# Side-chain changes in a minibinder against TOM20

The target is TOM20 from Saccharomycetales yeast, an outer-membrane receptor that recognizes proteins destined for import into mitochondria. The site is a mostly helical surface where aromatic and aliphatic side chains lie among charged ones. Every structure and effect described here comes from computer prediction, not from measurement.

Target sequence: MSKTTVISSLTLTAFVCYLVYFDYNRRHSVEFRKKLKKTKKNHYKQQLKSKQNAKKVKLEQIKSRLLKSLADEPIPTDLTDKEQIFINHVGKGEQLAAVAGKEIDSALNFYRALAVYPNPTDLLSIYQRTVPENIYEIVVSMIAIQPPNTVVNILRDSISSLDQD

Starting binder, 77 residues: NEESDEELRRMADEVIPQAENIIRRLEKSGKHPEFLRDLKKMLRELKEAKKKGGKEGRMQMVFAIYILLLIFKVFFA

Co-folded model of the target and the binder:
């Protein structure tokens, strides 16, 4: 056999072995990635369900605490001493914000202060920057569950303005 | 009452210089433009309420003072 024929045969054999080895590794790598990806997807779906259930339970707790608070102590409609109501609730909201486990109680106080402030959207914007984020989110939830009259009045005025052309 | 109004005016006289000092520092640094906007708005409302006087002026002064105190706690905490 010529040296050229032997060298060409060995080179072709090595190339074929390389292609077989590469294809074997590629298939096993793809199958492993499929299993890993499926496991991550199932873990993500279970985490998502758990997060949604925890959020629902938290929201029901917030709703229960808000509605009980409002039933026990309605927000006054006669609006005397608005400034004293504001002082007391902002101050107590701040105090409770520093206490672990009192986040809903803190949010209730900020909610009640908002209910007597004439421009609730302005105050809510300030809350977003000054109140811890977890407490701020509870305040927003309380507004969504039971909008205070100051928020209702803003919505009513906006609708009336659109109708009065 | 008169004692409550006097104390409120004293609080305003303490809060105004603090707000002005923070505003100057934020303008120099260029940091926290949202807080700067809030501080300027509430300081303006406090000064206007102080000039206005009466029951409405007192109410606006209380609102502005206690909102400014809330903002100060974030800056100095």
């Amino acid at each position: 056999m010529s040296k050229t024929t032997v060298i060409s045969s060995l080179t072709l054999t090595a190339f074929v072995c390389y292609l077989v080895y590469f294809d074997y590794n590629r298939r096993h790598s793809v199958e492993f990635r499929k299993k890993l990806k499926k496991t991550k997807k199932n873990h993500y779906k279970q985490q998502l369900k758990s997060k949604q259930n925890a959020k629902k339970v938290k929201l029901e707790q917030i709703k229960s605490r808000l509605l009980k608070s409002l039933a026990d102590e309605p927000i006054p409609t006669d609006l005397t001493d608005k400034e004293q109501i504001f002082i007391n609730h902002v101050g107590k909201g701040e105090q409770l914000a520093a206490v672990a486990g009192k986040e809903i109680d803190s949010a209730l106080n900020f909610y009640r202060a908002l209910a007597v402030y004439p421009n609730p959207t302005d105050l809510l914007s300030i809350y977003q920057r000054t109140v811890p984020e977890n407490i701020y989110e509870i305040v927003v939830s309380m507004i969504a569950i039971q909008p205070p009259n100051t928020v209702v009045n803003i919505l009513r005025d906006s609708i009336s303005s659109l109708d009065q052309d | 009452n008169e004692e409550s109004d006097e104390e409120l005016r004293r609080m305003a006289d303490e809060v105004i210089p603090q707000a002005e000092n923070i505003i100057r520092r934020l303008e120099k640094s260029g940091k926290h433009p949202e807080f700067l906007r809030d501080l300027k708005k509430m300081l303006r409302e406090l000064k206007e309420a102080k000039k206005k006087g009466g029951k409405e002026g007192r109410m606006q002064m209380v609102f502005a003072i206690y909102i400014l105190l809330l903002i100060f706690k974030v800056f100095f905490a």

The binder's third helix lies against a hydrophobic stretch of the target that includes Phe86, Ile87, Tyr117, Leu123 and Ile126. Its second helix faces the target's Asp122 and Arg129. Each mutant is made from, and compared with, the best design so far, called the template.

## 1. Position 66

Owing to leucine in place of the binder's Tyr66, the complex is predicted to weaken greatly. In the template, this third-helix tyrosine rests against the target's Phe86 and Ile87. The mutant cannot be placed reliably on the target, so its contacts are unknown. Leucine is hydrophobic but shorter and has no ring, which suggests that hydrophobicity alone is not enough here. Tyr66 stays.

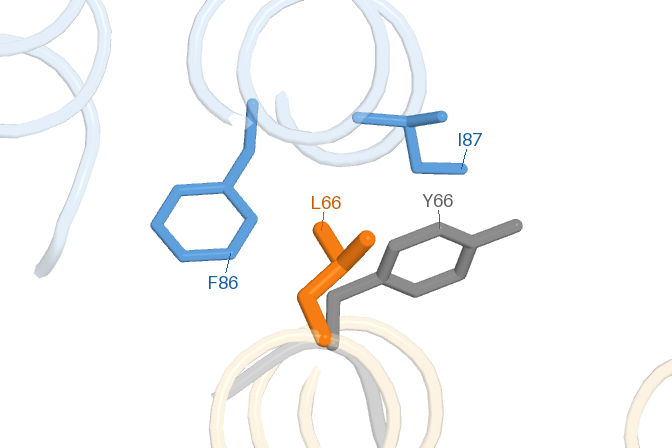
Leucine in place of Tyr66, overlaid on the template's pose by Phe86 and Ile87, with the old side chain gray, the new one orange and target residues blue. Here and below, any dashes link polar atoms that lie close in one sampled model; the text goes by what most predictions agree on, which may be fewer bonds.

## 2. Positions 66 and 73

The modelled grip of the mutant with serine in place of Tyr66 and arginine in place of Lys73 loosens sharply. No dependable binding arrangement emerges. Serine removes the ring that covers the target's Phe86 and Ile87, while arginine keeps the positive charge that pairs with the target's Glu94. The first mutant makes serine the likelier cause, although this pair alone cannot separate the two. The template is unchanged.

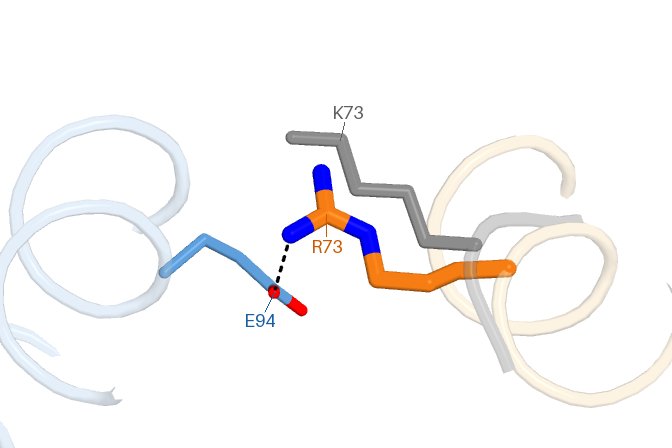
Arginine in place of Lys73, shown with the target's Glu94.

## 3. Position 73

Introduce arginine in place of Lys73 by itself and what you get is a predicted improvement in binding. Both side chains lie against the target's Glu94 and form a salt bridge with it, so no new contact explains the gain. Arginine's broad guanidinium group may simply meet the carboxylate more favorably. The result also points to Ser66 as the source of the previous loss. Arg73 enters the template.

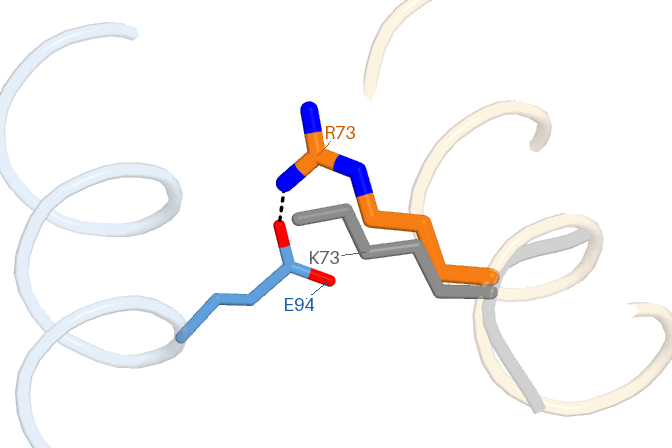
Arginine in place of Lys73, beside the target's Glu94.

## 4. Position 63

With methionine in place of Phe63, the predicted complex weakens severely. The template's ring, on the third helix, touches the target's Phe86, Tyr117 and Pro118, whereas the mutant has no trustworthy placement. Aromatic rings stack well against other rings, including proline's, and a flexible methionine probably cannot supply the same flat surface. Phe63 is retained.

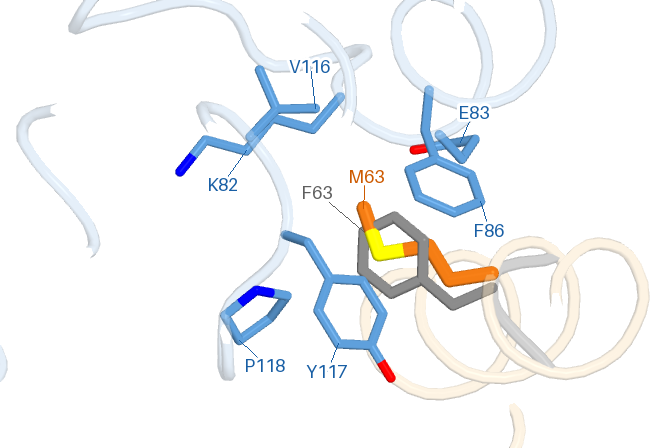
Methionine in place of Phe63, among the target's Phe86, Tyr117, Pro118 and their neighbors.

## 5. Positions 37 and 70

The computed grip of the mutant with asparagine in place of Arg37 and tryptophan in place of Leu70 loosens. Asn37 removes a positive charge near the target's Arg129 and makes no lasting contact. Trp70 keeps leucine's target partners, Glu94, Tyr127 and Thr130, adds Val90, Phe110, Ile126 and Val131, and forms a hydrogen bond with Glu94.

Elsewhere, the binder's Tyr66 reaches the target's Val90, but its Arg58 loses a salt bridge to Glu83, Val62 leaves Ile87 and Ile67 leaves Leu123. The binder's Glu45 also approaches the like-charged Asp122. The bulky indole may shift the helix, gaining local contact at the cost of the wider fit, though neither mutation is tested alone. Both are dropped.

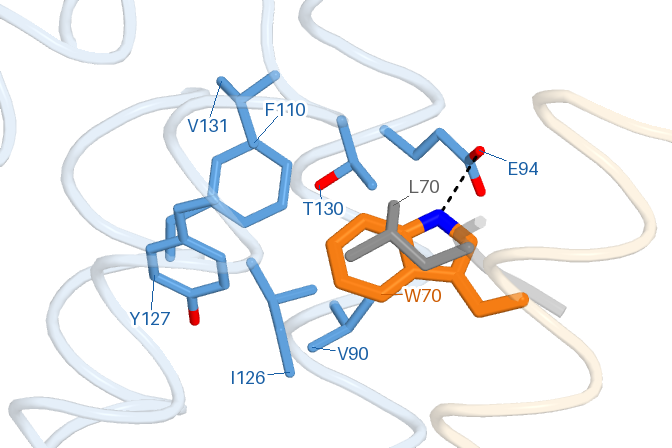
Tryptophan in place of Leu70, with the target's Val90, Glu94, Phe110, Ile126, Tyr127, Thr130 and Val131.

## 6. Position 71

Introduce asparagine in place of Ile71 and what you get is a steep decline in predicted binding. This third-helix isoleucine meets the target's Ile126, and without it the binder's position becomes uncertain. A polar amide is likely a poor partner for that aliphatic surface, and asparagine is also less suited to a helix. Ile71 remains.

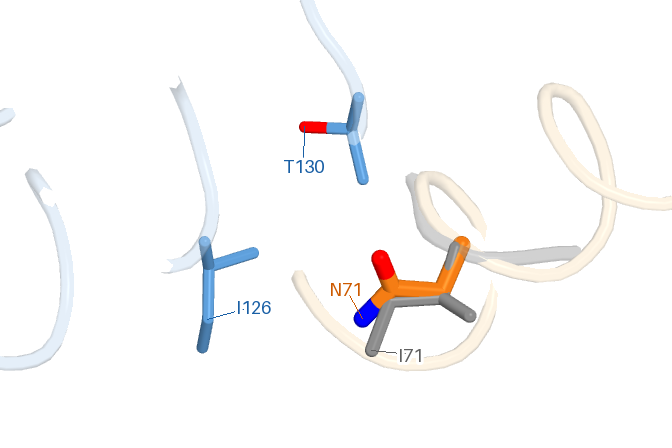
Asparagine in place of Ile71, overlaid on the template's pose near the target's Ile126 and Thr130.

## 7. Position 35

Owing to histidine in place of Phe35, the modelled complex strengthens greatly. Phenylalanine, on the second helix, only leans against the target's Arg129, whereas histidine forms a hydrogen bond with that residue's backbone. The binder's Met42 also comes into contact with the target's Ile126. A smaller, polar ring plausibly suits this edge of the site and lets the helix settle closer. His35 is carried forward.

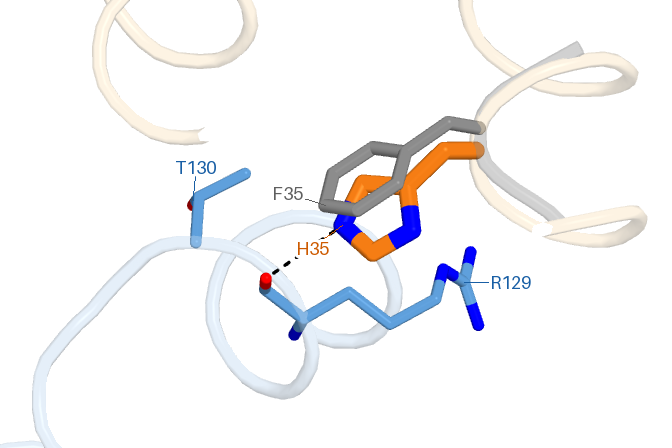
Histidine in place of Phe35, with the target's Arg129 and Thr130.

## 8. Positions 38 and 63

The mutant with glutamine in place of Asp38 and isoleucine in place of Phe63 is predicted to grip far more loosely. It finds no reliable orientation on the target. Glutamine lacks the charge behind Asp38's salt bridge to the target's Arg129, and isoleucine lacks the ring that meets Phe86, Tyr117 and Pro118. Either could be responsible, and neither is kept.

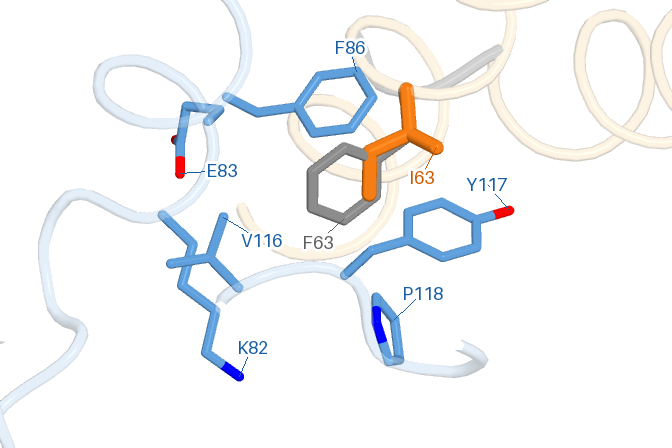
Isoleucine in place of Phe63, overlaid on the template's pose near the target's Phe86, Tyr117 and Pro118.

## 9. Position 1

Introduce serine in place of Asn1 and what you get is essentially no shift in computed binding. Neither residue makes a persistent target contact from the loop at the binder's N-terminus, which fits the lack of effect. The template keeps Asn1.

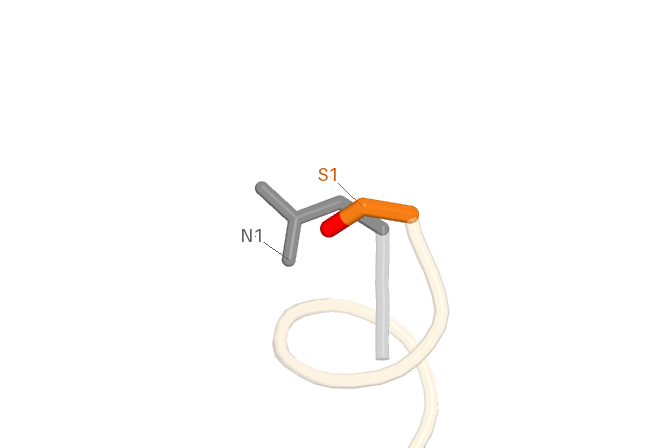
Serine in place of Asn1, with no target residue close enough to draw.

## 10. Positions 1 and 69

Owing to serine in place of Asn1 together with arginine in place of Leu69, the predicted complex strengthens. Serine again stays clear of the target and was neutral alone, so arginine probably supplies the gain. Leu69, on the third helix, has no regular target partner, while Arg69 just grazes the target's Glu94. Extra positive charge near that acid may help, but so slight a contact is only a partial explanation. Both mutations join the template.

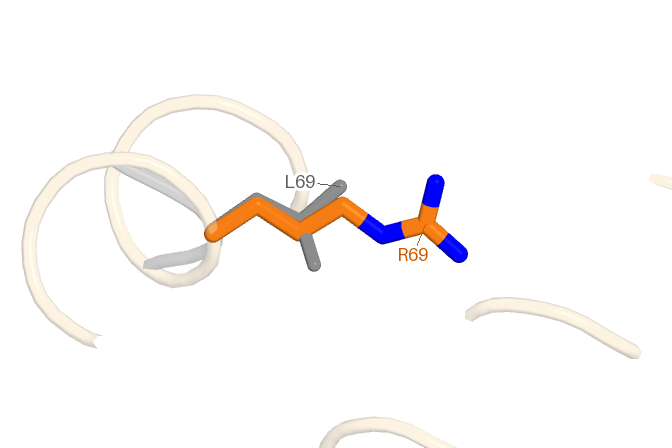
Arginine in place of Leu69, with no target residue close enough to draw.

## 11. Position 38

The modelled grip of the mutant with leucine in place of Asp38 loosens greatly. Leucine touches the target's Ile126 and Arg129 but cannot form aspartate's salt bridge with the latter. The binder's Met42 and Ile71 also lose Ile126, and its Tyr66 loses Phe86. The charge pair therefore seems to help position the whole binder, which would fit the earlier result with glutamine too. Asp38 stays.

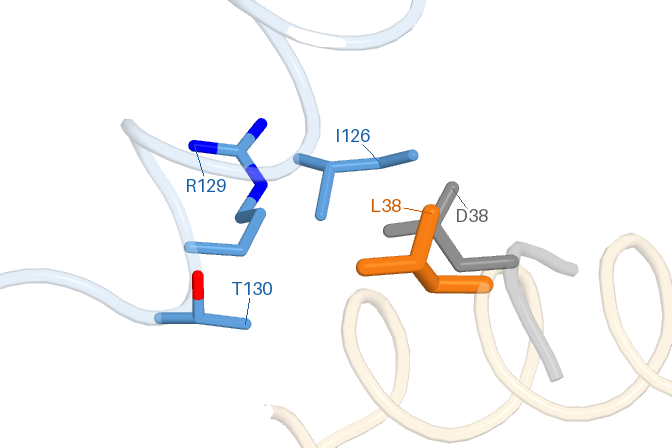
Leucine in place of Asp38, with the target's Ile126, Arg129 and Thr130.

## 12. Position 59

Introduce leucine in place of Met59 and what you get is better predicted binding. In the current template, this third-helix methionine only brushes the target's Glu83. Leucine sits against both Lys82 and Glu83, perhaps because its compact branched shape fits their hydrocarbon stems. The binder's Arg58 gains close contact with Glu83, its His35 gains close contact with Arg129, and its Arg37 no longer lies near that like charge. Leu59 is adopted.

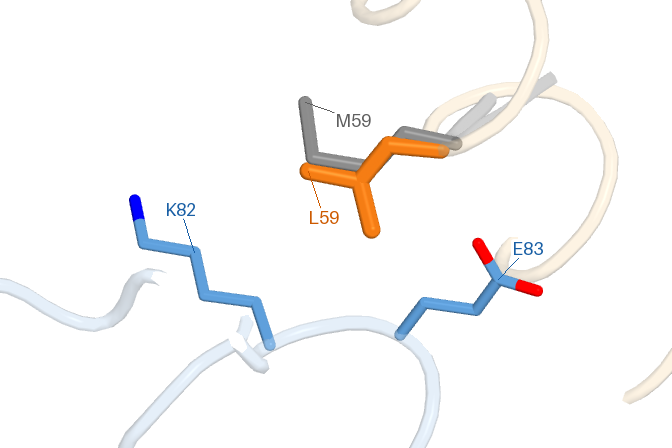
Leucine in place of Met59, with the target's Lys82 and Glu83.

## 13. Positions 58 and 63

With proline in place of Arg58 and leucine in place of Phe63, the complex is expected to weaken drastically. The prediction settles on no credible arrangement. Proline gives up the salt bridge to the target's Glu83 and may distort the third helix, while leucine removes the ring facing Phe86, Tyr117 and Pro118. Their effects cannot be separated, although every replacement of Phe63 so far accompanies a large loss. Neither is carried forward.

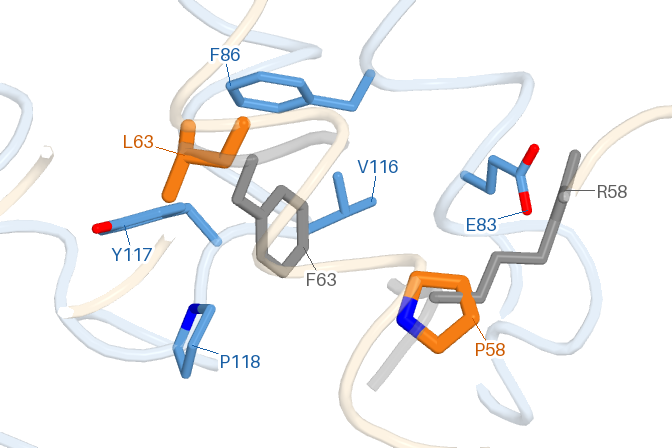
Proline in place of Arg58 and leucine in place of Phe63, overlaid on the template's pose near the target's Glu83, Phe86, Tyr117 and Pro118.

## 14. Positions 28 and 41

The predicted grip of the mutant with arginine in place of Lys28 and methionine in place of Lys41 neither tightens nor loosens appreciably. Position 28, on the first helix, is away from the target with either residue. Met41 trades a salt bridge with the target's Asp122 for simple contact, and the binder's Arg37 returns to the vicinity of Arg129. This bridge appears more dispensable than Asp38's. The template stands.

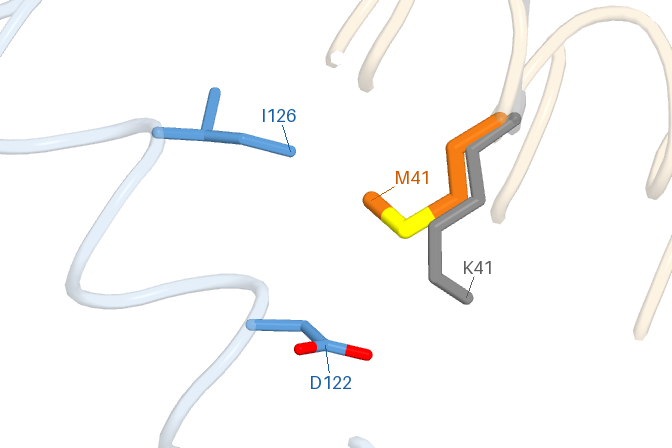
Methionine in place of Lys41, with the target's Asp122 and Ile126.

## 15. Position 21

Introduce arginine in place of Asn21 and computed binding stays about level. Neither side chain engages the target from this first-helix position, so the added charge presumably has nothing to act on. Asn21 is retained.

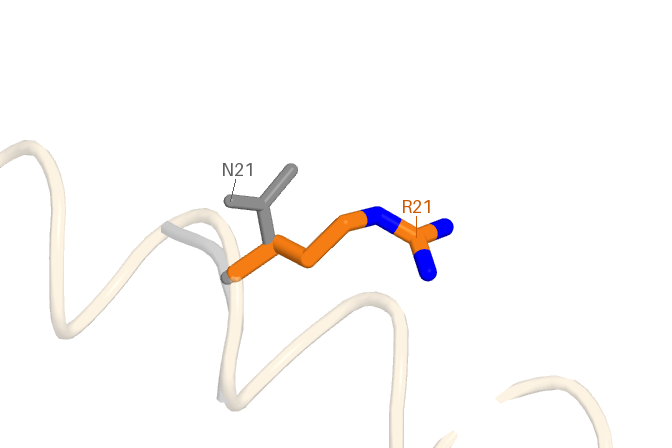
Arginine in place of Asn21, with no target residue close enough to draw.

## What the predictions favor

The best design comes from mutant 12 and carries Ser1, His35, Leu59, Arg69 and Arg73. It is predicted to bind far better than the starting binder, with a confidently modelled interface.

Final sequence: SEESDEELRRMADEVIPQAENIIRRLEKSGKHPEHLRDLKKMLRELKEAKKKGGKEGRLQMVFAIYILRLIFRVFFA

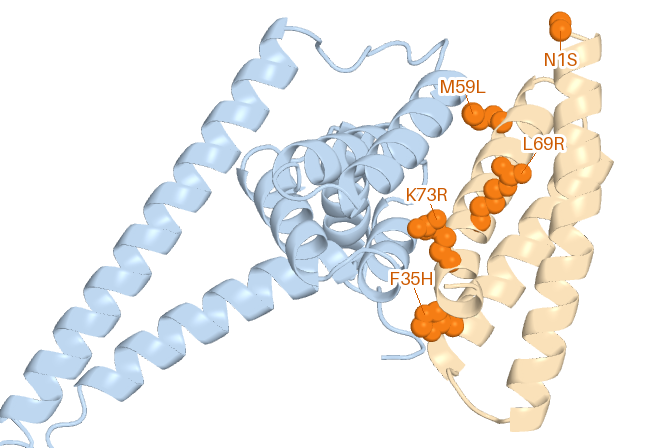
The final complex, with the target pale blue, the binder pale orange and side chains that differ from the start as orange spheres.

The predictions favor a hydrophobic face on the binder's third helix. It needs aromatic rings at 63, against the target's Phe86, Tyr117 and Pro118, and at 66, against Phe86 and Ile87. Aliphatic residues complete the face, notably Ile71 against the target's Ile126 and Leu59 against Lys82 and Glu83. Val62, Ile67 and Val74 also make contact but are untested.

Around that face, the models favor an acid at 38 and histidine at 35, both toward the target's Arg129. They also favor arginine at 73 and probably at 69, near Glu94, although the final model shows Arg73 touching that acid without a clear salt bridge. Arg58 pairs with the target's Glu83, while positions 1, 21, 28 and 41 tolerate the changes tried.

The changes to avoid are removing either ring, placing a polar residue at 71 and neutralizing Asp38. Tryptophan at 70 and proline at 58 are also suspect, though each is tested only alongside another mutation.